# Substitutions in a minibinder against arsenate reductase

The target is a bacterial arsenate reductase, an enzyme that reduces arsenate to arsenite.

Target sequence, which may be one domain of the protein: MSKKRIMFVCIHNSARSQMCEAFVRHYASDRFEVHSSGIEAGNLNPLVVKAMEEIGISMKGQYAKSAKDYIDRGEAFDYVVTVCDESNAERCPMFPGRSERIHWGFPDPSALQGTDEQKLAGIRPIRDDIHQKVKKWLAEN

Starting sequence of the 63-residue minibinder: NLKYSLKQVEMVIKWVLELLVKYPDTPENKKKRKTFLRWLKWLLEDREILKKEEKKKKKKKNQ

Computed backbone of the complex, before any changes:
């Protein structure tokens, strides 16, 4: 029996989609094969990794990945969730194929300014919003 | 749920066409090309649906 495949997508795959991936892997790896990617892949944000570790969730083995690489390999998904903010929604890649397409808007952690401590403080409420959204979705699916 | 824009569909059509160029019609590429051609067919269908929706919006707005 094969798992459902879910893809979380943002622009850079450095924060929001990575947190979604980590939450799904933590709570539901028995039911879902989870992935994340970006149209302009950057680097996994180390402060995001730290924020997730604070609540006991590992991002071990996660890294920024290109949506084009997934498309190049011919990969298809049952669910594609875009997590870009509304201003960049048209820039998020559409994955070809027949998938259920979902949009969750979250603030962009890359817009946070200041020291690492200040950025981490701003990441925590975004992390918590994503946490609750993922848990609710998993309970319904 | 999520409705893609005509612009997004056109972008992915371009990507799939580029893949068909990158992976020419050889035995090694047969499986990949079958997938890309199936995707292209669905994308073209989606594009036509979105074009019809755009025409309906323009008519409703102009009334």
């Amino acid at each position: 029996m094969s798992k459902k495949r879910i893809m979380f997508v943002c622009i850079h795959n450095s924060a929001r989609s990575q947190m979604c991936e980590a939450f799904v892997r933590h709570y539901a790896s028995d039911r879902f094969e989870v992935h994340s990617s970006g149209i302009e892949a950057g680097n996994l944000n180390p402060l995001v990794v730290k924020a997730m570790e604070e609540i006991g969730i590992s991002m071990k083995g996660q890294y920024a990945k290109s949506a084009k690489d997934y498309i190049d390999r011919g990969e298809a998904f049952d669910y594609v969730v875009t997590v870009c903010d509304e201003s960049n929604a048209e820039r998020c890649p559409m994955f070809p194929g027949r998938s259920e397409r979902i949009h969750w808007g979250f603030p962009d952690p890359s817009a946070l300014q200041g020291t690492d401590e200040q950025k981490l403080a701003g990441i925590r409420p975004i992390r918590d919003d994503i946490h609750q959204k993922v848990k609710k979705w998993l309970a319904e699916n | 749920n999520l409705k893609y824009s005509l612009k997004q569909v056109e972008m992915v059509i371009k990507w799939v066409l580029e893949l068909l160029v990158k992976y020419p019609d050889t035995p090694e590429n047969k499986k990949k090309r079958k997938t890309f051609l199936r995707w292209l067919k669905w994308l073209l269908e989606d594009r036509e649906i979105l074009k019809k929706e755009e025409k309906k919006k323009k008519k409703k707005k102009n009334q």

The site on the target has a nonpolar part formed by Ile39, Ile71, Met94 and Pro96, along with charged residues such as Lys68, Asp72, Glu90, Arg98 and Arg101. The binder meets it with two helices and an N-terminal loop.

Nothing here has been assayed: all structures and effects on binding are model predictions. Each trial makes one substitution in the baseline, the best design so far, and is judged against it.

Trial 1. Q: Is binding impaired by Phe36Met? A: Yes, it is predicted to be impaired. The binder's Phe36, in helix 2, lies at the fringe of target Ile71, Asp72 and Gly74. With methionine, the binder cannot be placed reliably, so there are no new contacts to compare. A rigid ring may support this region better than a flexible chain. Phe36 stays.

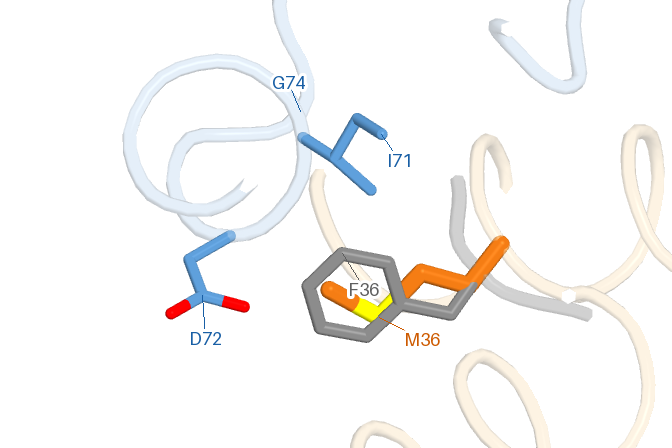
Phe36Met beside target Ile71, Asp72 and Gly74, with the old side chain in gray, the new one in orange and target residues in blue. In every panel, a dashed line is a polar contact in that particular model; the text goes by what most predictions agree on, which may be fewer bonds.

Trial 2. Q: How does Asn1Gln rate as a modification to the binder? A: Neutral for predicted binding, most likely. At the tip of the N-terminal loop, asparagine grazes target Glu100, and the longer glutamine also grazes Arg101. Elsewhere, binder Leu2 and Thr35 lose contact with target Arg101 and Gly74, respectively, at no evident net cost. The baseline is unchanged.

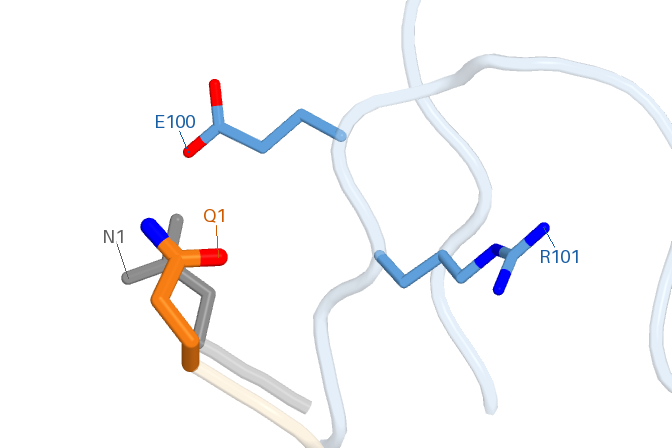
Asn1Gln with target Glu100 and Arg101.

Trial 3. Q: Is Trp42Glu harmful or helpful? A: Helpful, according to the prediction. Tryptophan in helix 2 rests against target Gly97 and Arg98, whereas glutamate keeps only the Arg98 contact. A negative side chain plausibly suits that positive neighbour better than a bulky ring does, although no salt bridge appears between them in this model. Glu42 enters the baseline.

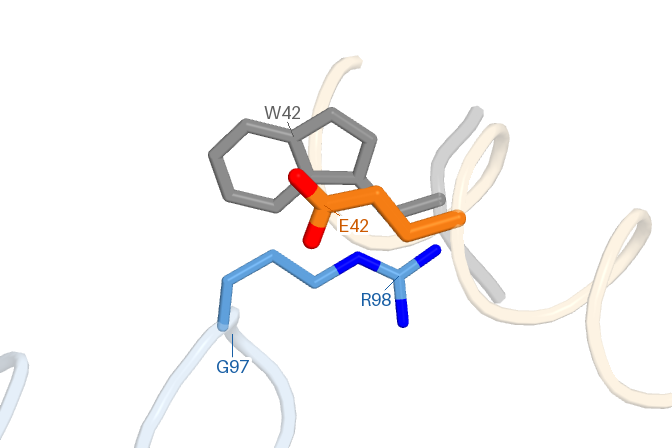
Trp42Glu with target Gly97 and Arg98.

Trial 4. Q: Might Ser5Arg make this a weaker binder of the target? A: Not weaker, just equivalent in the model. Serine in the N-terminal loop brushes target Glu90, but arginine finds no lasting partner despite its complementary charge. Binder Tyr23 gains a hydrogen bond to target Asp72, while binder Tyr4 leaves target Met94 and Arg101, changes that may offset each other. Ser5 remains.

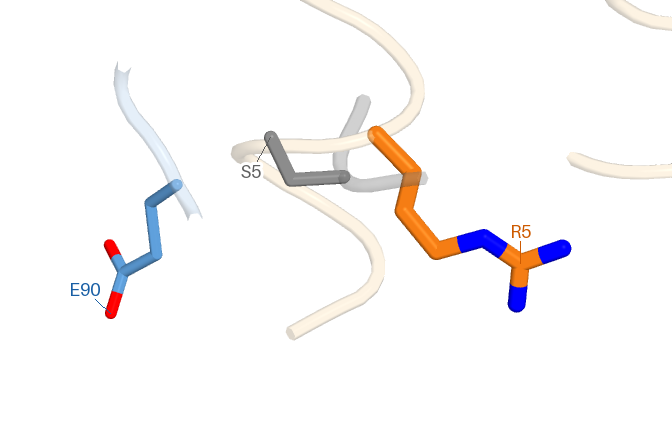
Ser5Arg with target Glu90.

Trial 5. Q: Is binding impaired by Leu19Arg? A: Yes, the computed binding suffers. Leucine in helix 1 lies against target Ile71 and Asp72. Arginine forms a salt bridge with Asp72 but gives up Ile71. Binder Phe36 gains contact with target Gly74, and binder Gln8 loses its hydrogen bond to the backbone of target Ala89. The charge pair seems a poor exchange for nonpolar contact with Ile71, and the baseline stands.

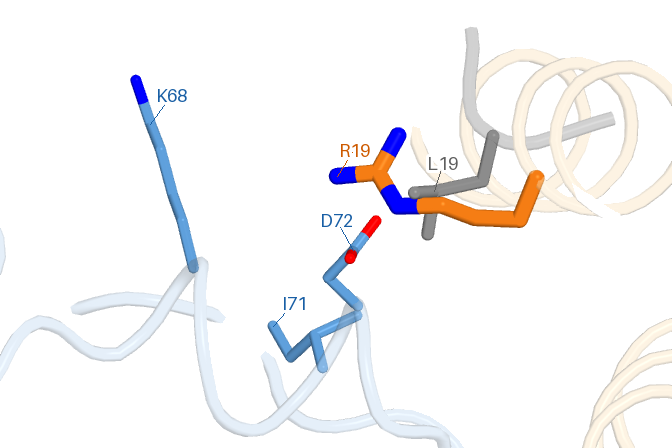
Leu19Arg with target Lys68, Ile71 and Asp72.

Trial 6. Q: How would you rate Glu48Lys? A: Most likely neutral, the prediction says. Neither side chain at this helix 2 position holds a contact with the target, which probably explains why reversing the charge matters so little. Binder Gln8 picks up a hydrogen bond to the backbone of target Glu90 without evident benefit. The substitution is not kept.

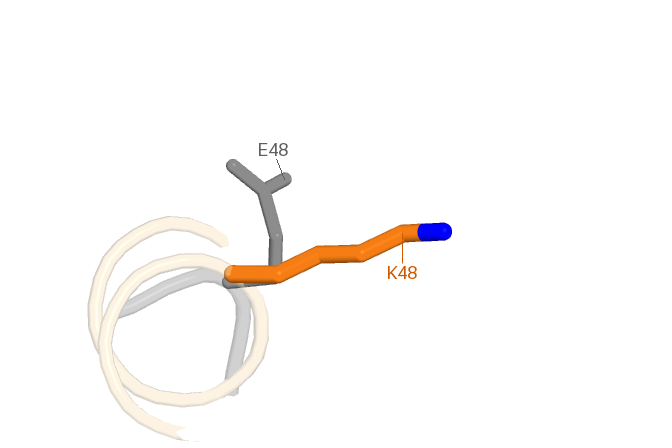
Glu48Lys, with no target residue near enough to be drawn.

Trial 7. Q: Does Val16Ile harm or help? A: It apparently helps the modelled binding. Valine in helix 1 makes no stable contact with the target, while isoleucine, larger by one carbon, just reaches target Ile71. Binder Tyr23 also settles against target Asp72 and hydrogen bonds to it. The direct contact is so light that the benefit may come partly from better seating of neighbouring side chains. Ile16 joins Glu42 in the baseline.

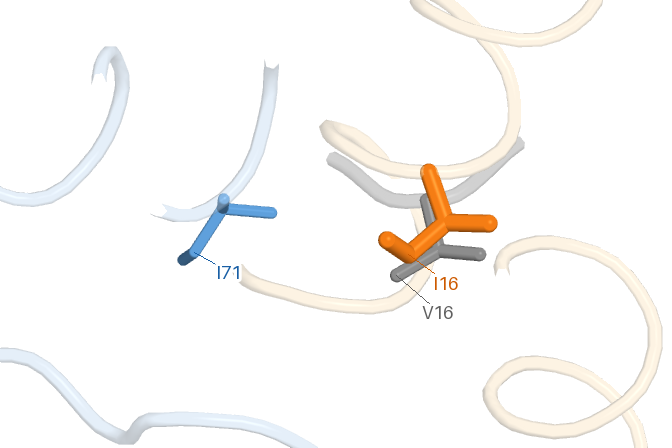
Val16Ile with target Ile71.

Trial 8. Q: Can you tell me whether Phe36Tyr makes a weaker binder? A: Not weaker; it is predicted to be about equal. The added hydroxyl turns a marginal helix 2 contact into a hydrogen bond with the backbone of target Asp72, but binder Lys32 loses contact with target Arg73. Taken with the methionine result, this suggests that the ring matters here and the hydroxyl is optional. The baseline keeps Phe36.

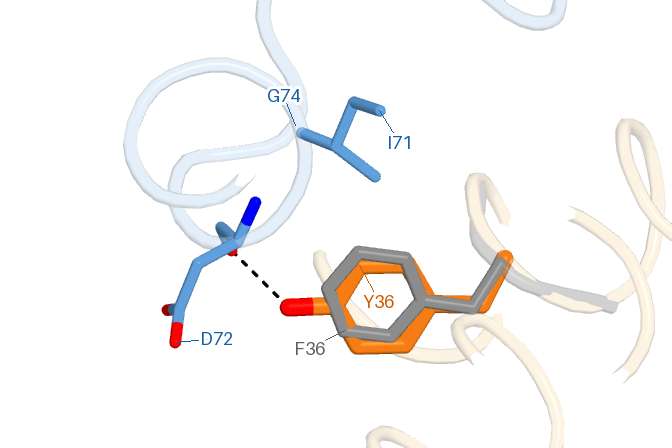
Phe36Tyr with target Ile71, Asp72 and Gly74.

Trial 9. Q: Is binding impaired by Leu19Phe? A: Not at all; it is predicted to be enhanced. Phenylalanine preserves leucine's contacts with target Ile71 and Asp72 and extends to Lys68. Binder Lys32 also gains a hydrogen bond to the backbone of target Asp72. Unlike arginine, the ring reaches further along the target helix without giving up Ile71, which is a likely source of the gain. Phe19 is carried forward with Ile16 and Glu42.

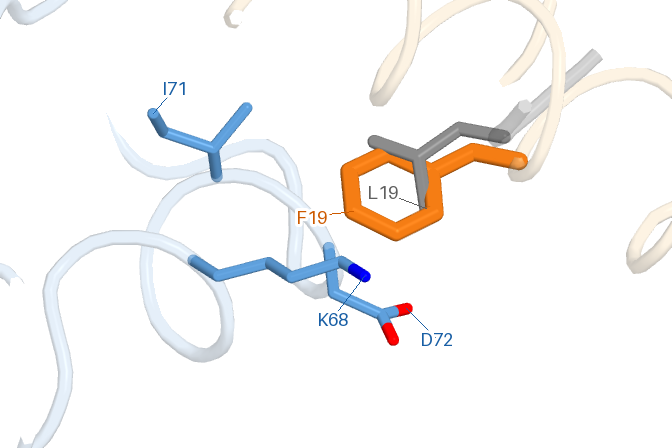
Leu19Phe with target Lys68, Ile71 and Asp72.

Trial 10. Q: How does Lys31Glu rate as a modification? A: Neutral in the model, most likely. Neither lysine nor glutamate at this position in helix 2 engages the target in a sustained way. As at binder position 48, a charge with no partner across the interface seems free to change sign. The baseline stays as it is.

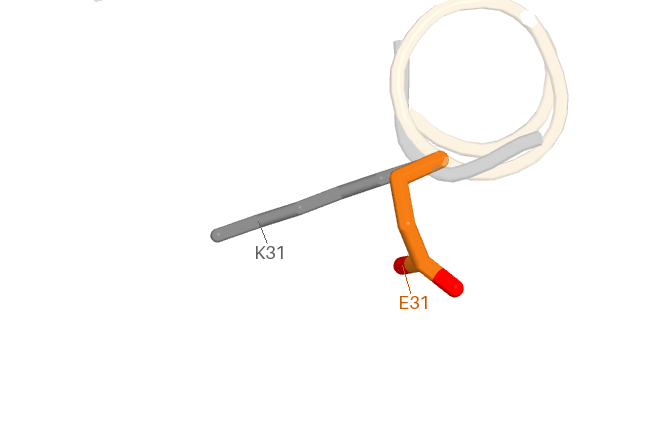
Lys31Glu, with no target residue close enough to show.

Trial 11. Q: Is Phe19Tyr harmful or helpful? A: Harmful, and by a large predicted margin. Tyrosine still lies against target Lys68, Ile71 and Asp72, and even adds a hydrogen bond to the Lys68 backbone. However, hydrogen bonds disappear between binder Lys32 and the target Asp72 backbone, and between binder Tyr4 and target Arg101. The contacts do not fully explain so large a drop. Perhaps the hydroxyl is costly to strip of water, or shifts the binder as it finds a partner. Phe19 stays.

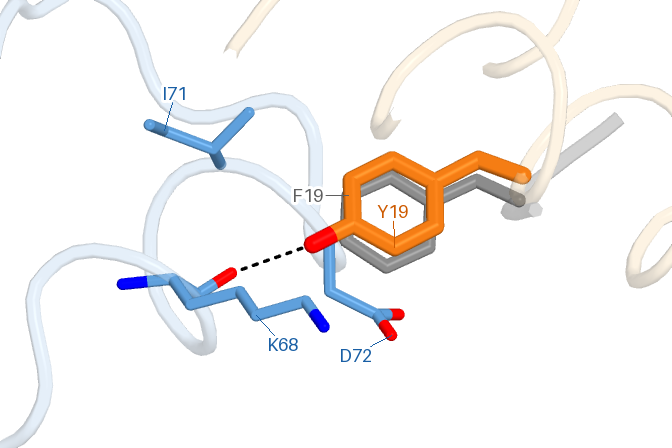
Phe19Tyr with target Lys68, Ile71 and Asp72.

Trial 12. Q: Would you expect Ser5Asn to make this a weaker binder? A: It is no weaker, just equivalent, as computed. In the current baseline, the loop serine sits against target Glu90, while asparagine only skims it. Loosening that contact appears to cost little, and the substitution is set aside.

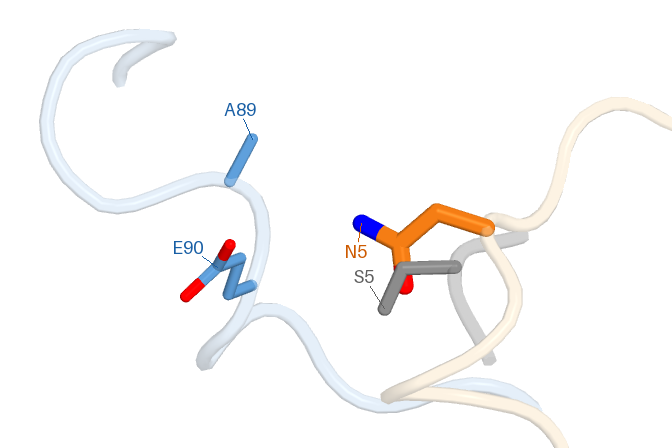
Ser5Asn with target Ala89 and Glu90.

Trial 13. Q: Is binding impaired by Lys22Arg? A: No, it is expected to be preserved. Lysine in helix 1 forms a salt bridge with target Asp72, and arginine does the same. Either positive group seems to serve, with no advantage from arginine's broader tip. The baseline retains Lys22.

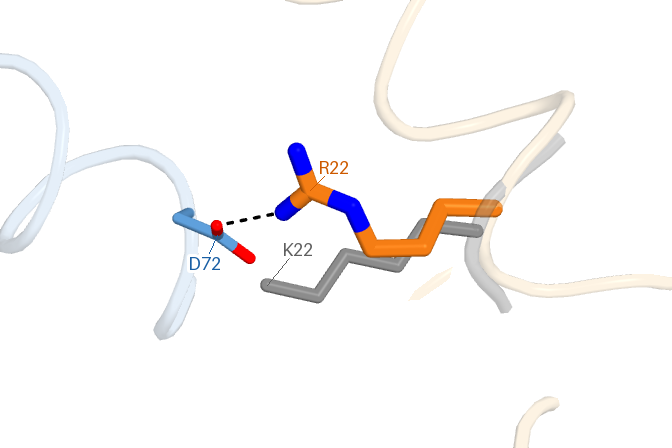
Lys22Arg with target Asp72.

Trial 14. Q: How would you rate Trp15Glu? A: Most likely harmful to predicted binding. Tryptophan in helix 1 spans target Ile39, Lys68 and Ile71, whereas glutamate scarcely reaches Ile71. Also lost are binder Met11's contact with target Ile39, binder Glu18's salt bridge with target Lys68 and binder Tyr4's hydrogen bond to target Arg101. The same exchange helps at position 42, but here the ring covers isoleucines, for which a short, charged chain is presumably a poor partner. Trp15 remains.

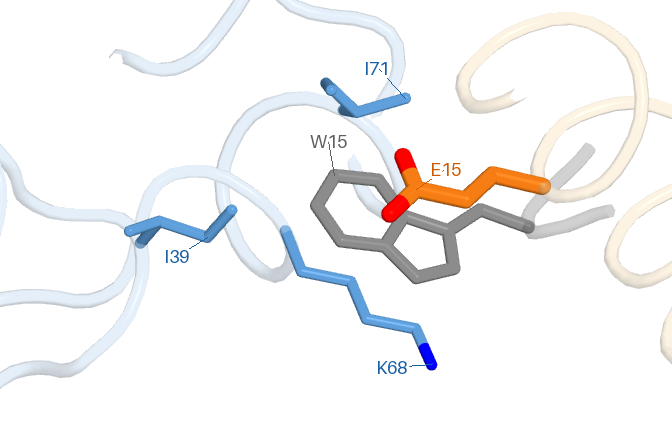
Trp15Glu with target Ile39, Lys68 and Ile71.

Trial 15. Q: Does Ser5Thr harm or help? A: Neither, going by the prediction. Threonine keeps both serine's hydroxyl and its contact with target Glu90, so the loop apparently has room for an extra methyl group. A salt bridge appears between binder Glu42 and target Arg98, but brings no clear overall gain. The baseline is unchanged.

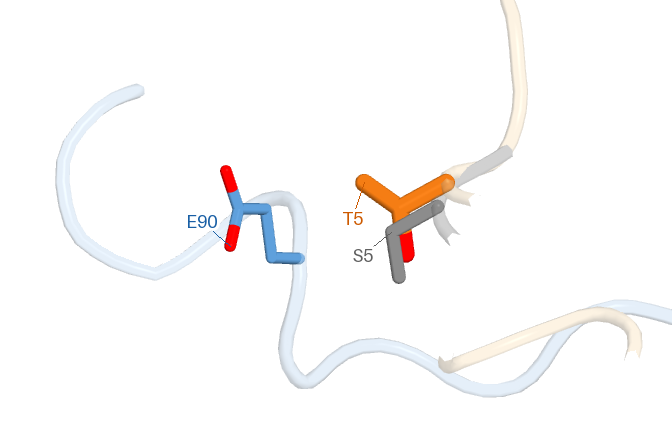
Ser5Thr with target Glu90.

Trial 16. Q: Might Ser5Lys make this a weaker binder of the target? A: Not weaker, just comparable in modelled strength. Lysine trades target Glu90 for a glancing contact with Glu86. Binder Tyr4 moves from target Met94 and Arg101 to Arg91, while binder Gln8 comes against Met94. This end of the binder seems able to adopt different arrangements of similar merit. Ser5 is kept.

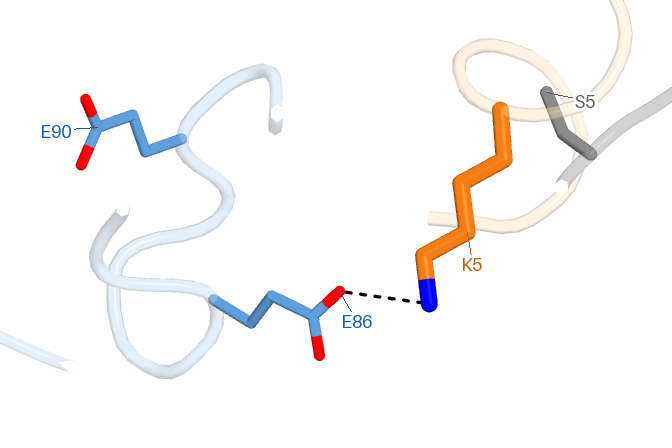
Ser5Lys with target Glu86 and Glu90.

Trial 17. Q: Is binding impaired by Leu43Gln? A: Yes, impaired, according to the model. Both side chains reach from helix 2 to target Met94, so the contact survives while its chemistry changes. A polar amide is probably a worse match for methionine than leucine's hydrocarbon is. The loss of binder Tyr4's hydrogen bond to target Arg101 may also contribute. Leu43 stays.

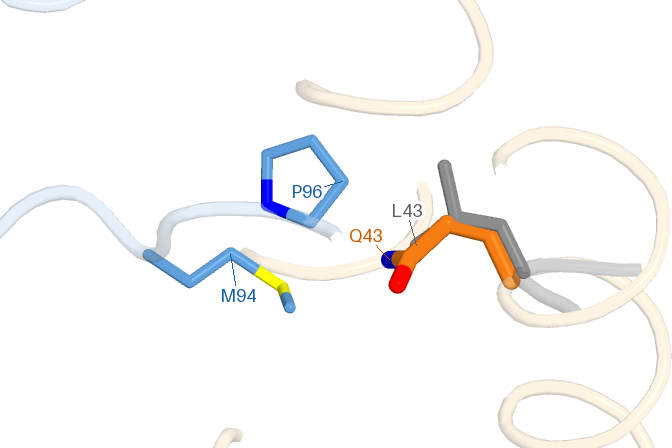
Leu43Gln with target Met94 and Pro96.

Trial 18. Q: How does Trp39Met rate as a modification? A: Harmful to computed binding, most likely. Tryptophan in helix 2 stretches across target Ile71, Gly74, Glu75, Ala76, Pro96 and Gly97, while methionine retains only Pro96 and Gly97. Binder Lys3 gains a salt bridge with target Glu86 and contact with Cys92, but binder Gln8 loses target Glu90 and its hydrogen bonds to the Ala89 and Cys92 backbone. Methionine seems too slender to bridge both stretches of the target, and the baseline stands.

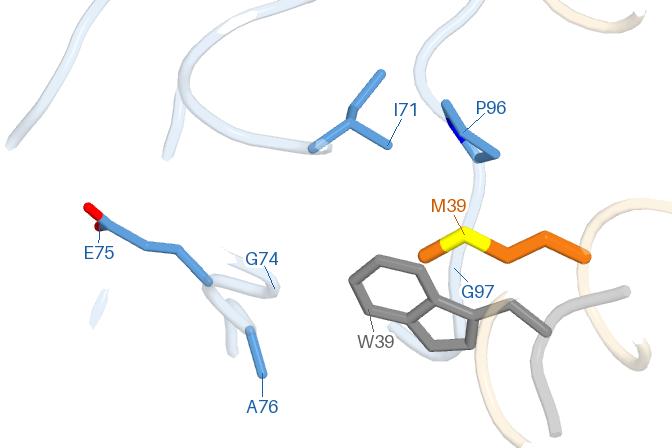
Trp39Met with target Ile71, Gly74, Glu75, Ala76, Pro96 and Gly97.

Trial 19. Q: Is Trp39Leu harmful or helpful? A: Harmful, the prediction indicates. Of tryptophan's partners, leucine reaches only target Pro96. Binder Leu43 now meets that proline too, but binder Tyr4 loses its hydrogen bond to target Arg101, and binder Lys32 parts from target Arg73. As with methionine, nonpolar character seems insufficient without the breadth of the indole ring. Trp39 is retained.

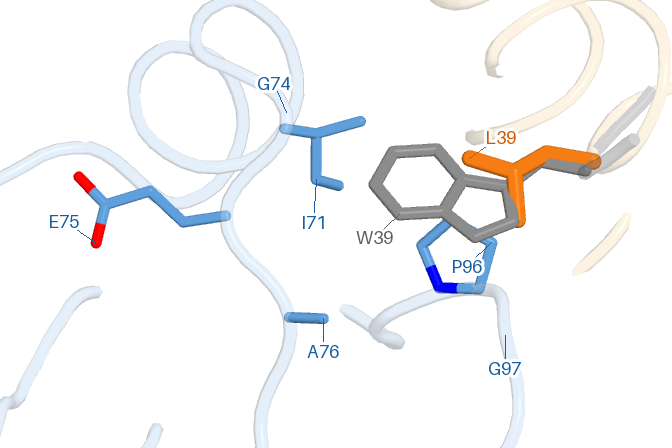
Trp39Leu with target Ile71, Gly74, Glu75, Ala76, Pro96 and Gly97.

The best design overall carries Val16Ile/Leu19Phe/Trp42Glu. It is predicted to bind far better than the starting design, and its interface is modelled with confidence.

Final sequence: NLKYSLKQVEMVIKWILEFLVKYPDTPENKKKRKTFLRWLKELLEDREILKKEEKKKKKKKNQ

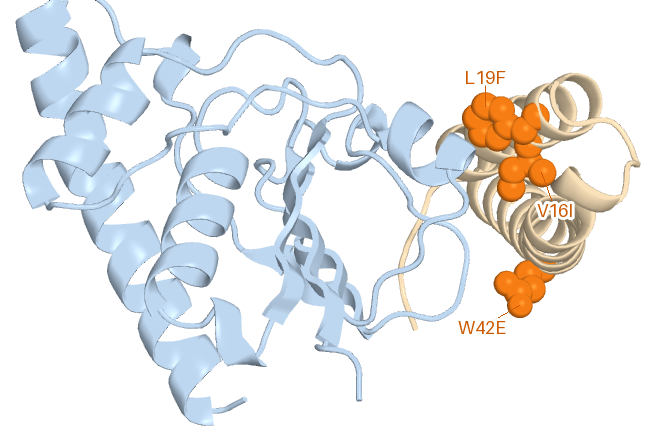
The whole final complex, with the target in pale blue, the binder in pale orange and the side chains that differ from the start as orange spheres.

What, then, does this target want from a binder? The predictions favor broad aromatic side chains around target Ile71. Binder Trp15 covers the side toward target Ile39 and Lys68, binder Trp39 bridges to target Pro96 and Gly97, and binder Phe19 lies along target Lys68, Ile71 and Asp72. In supporting roles, they favor isoleucine over valine at binder position 16, an aromatic ring at 36, and nonpolar leucine at 43 against target Met94.

Around this core, the predictions prefer glutamate to tryptophan at binder position 42, near target Arg98, and accept lysine or arginine at 22, opposite target Asp72. Binder Tyr4, Gln8, Tyr23 and Lys32 supply hydrogen bonds in the final model, though none is tested by substitution. Binder positions 1, 5, 31 and 48 appear indifferent to the changes tried.

The predictions argue against shrinking binder Trp39, replacing Trp15 with an acid, exchanging Phe36 for methionine, or bringing polar groups into positions 19 and 43. At position 19, designs with a new salt bridge or a new hydrogen bond both fare worse in the model, so an added polar contact has to be weighed against whatever it displaces.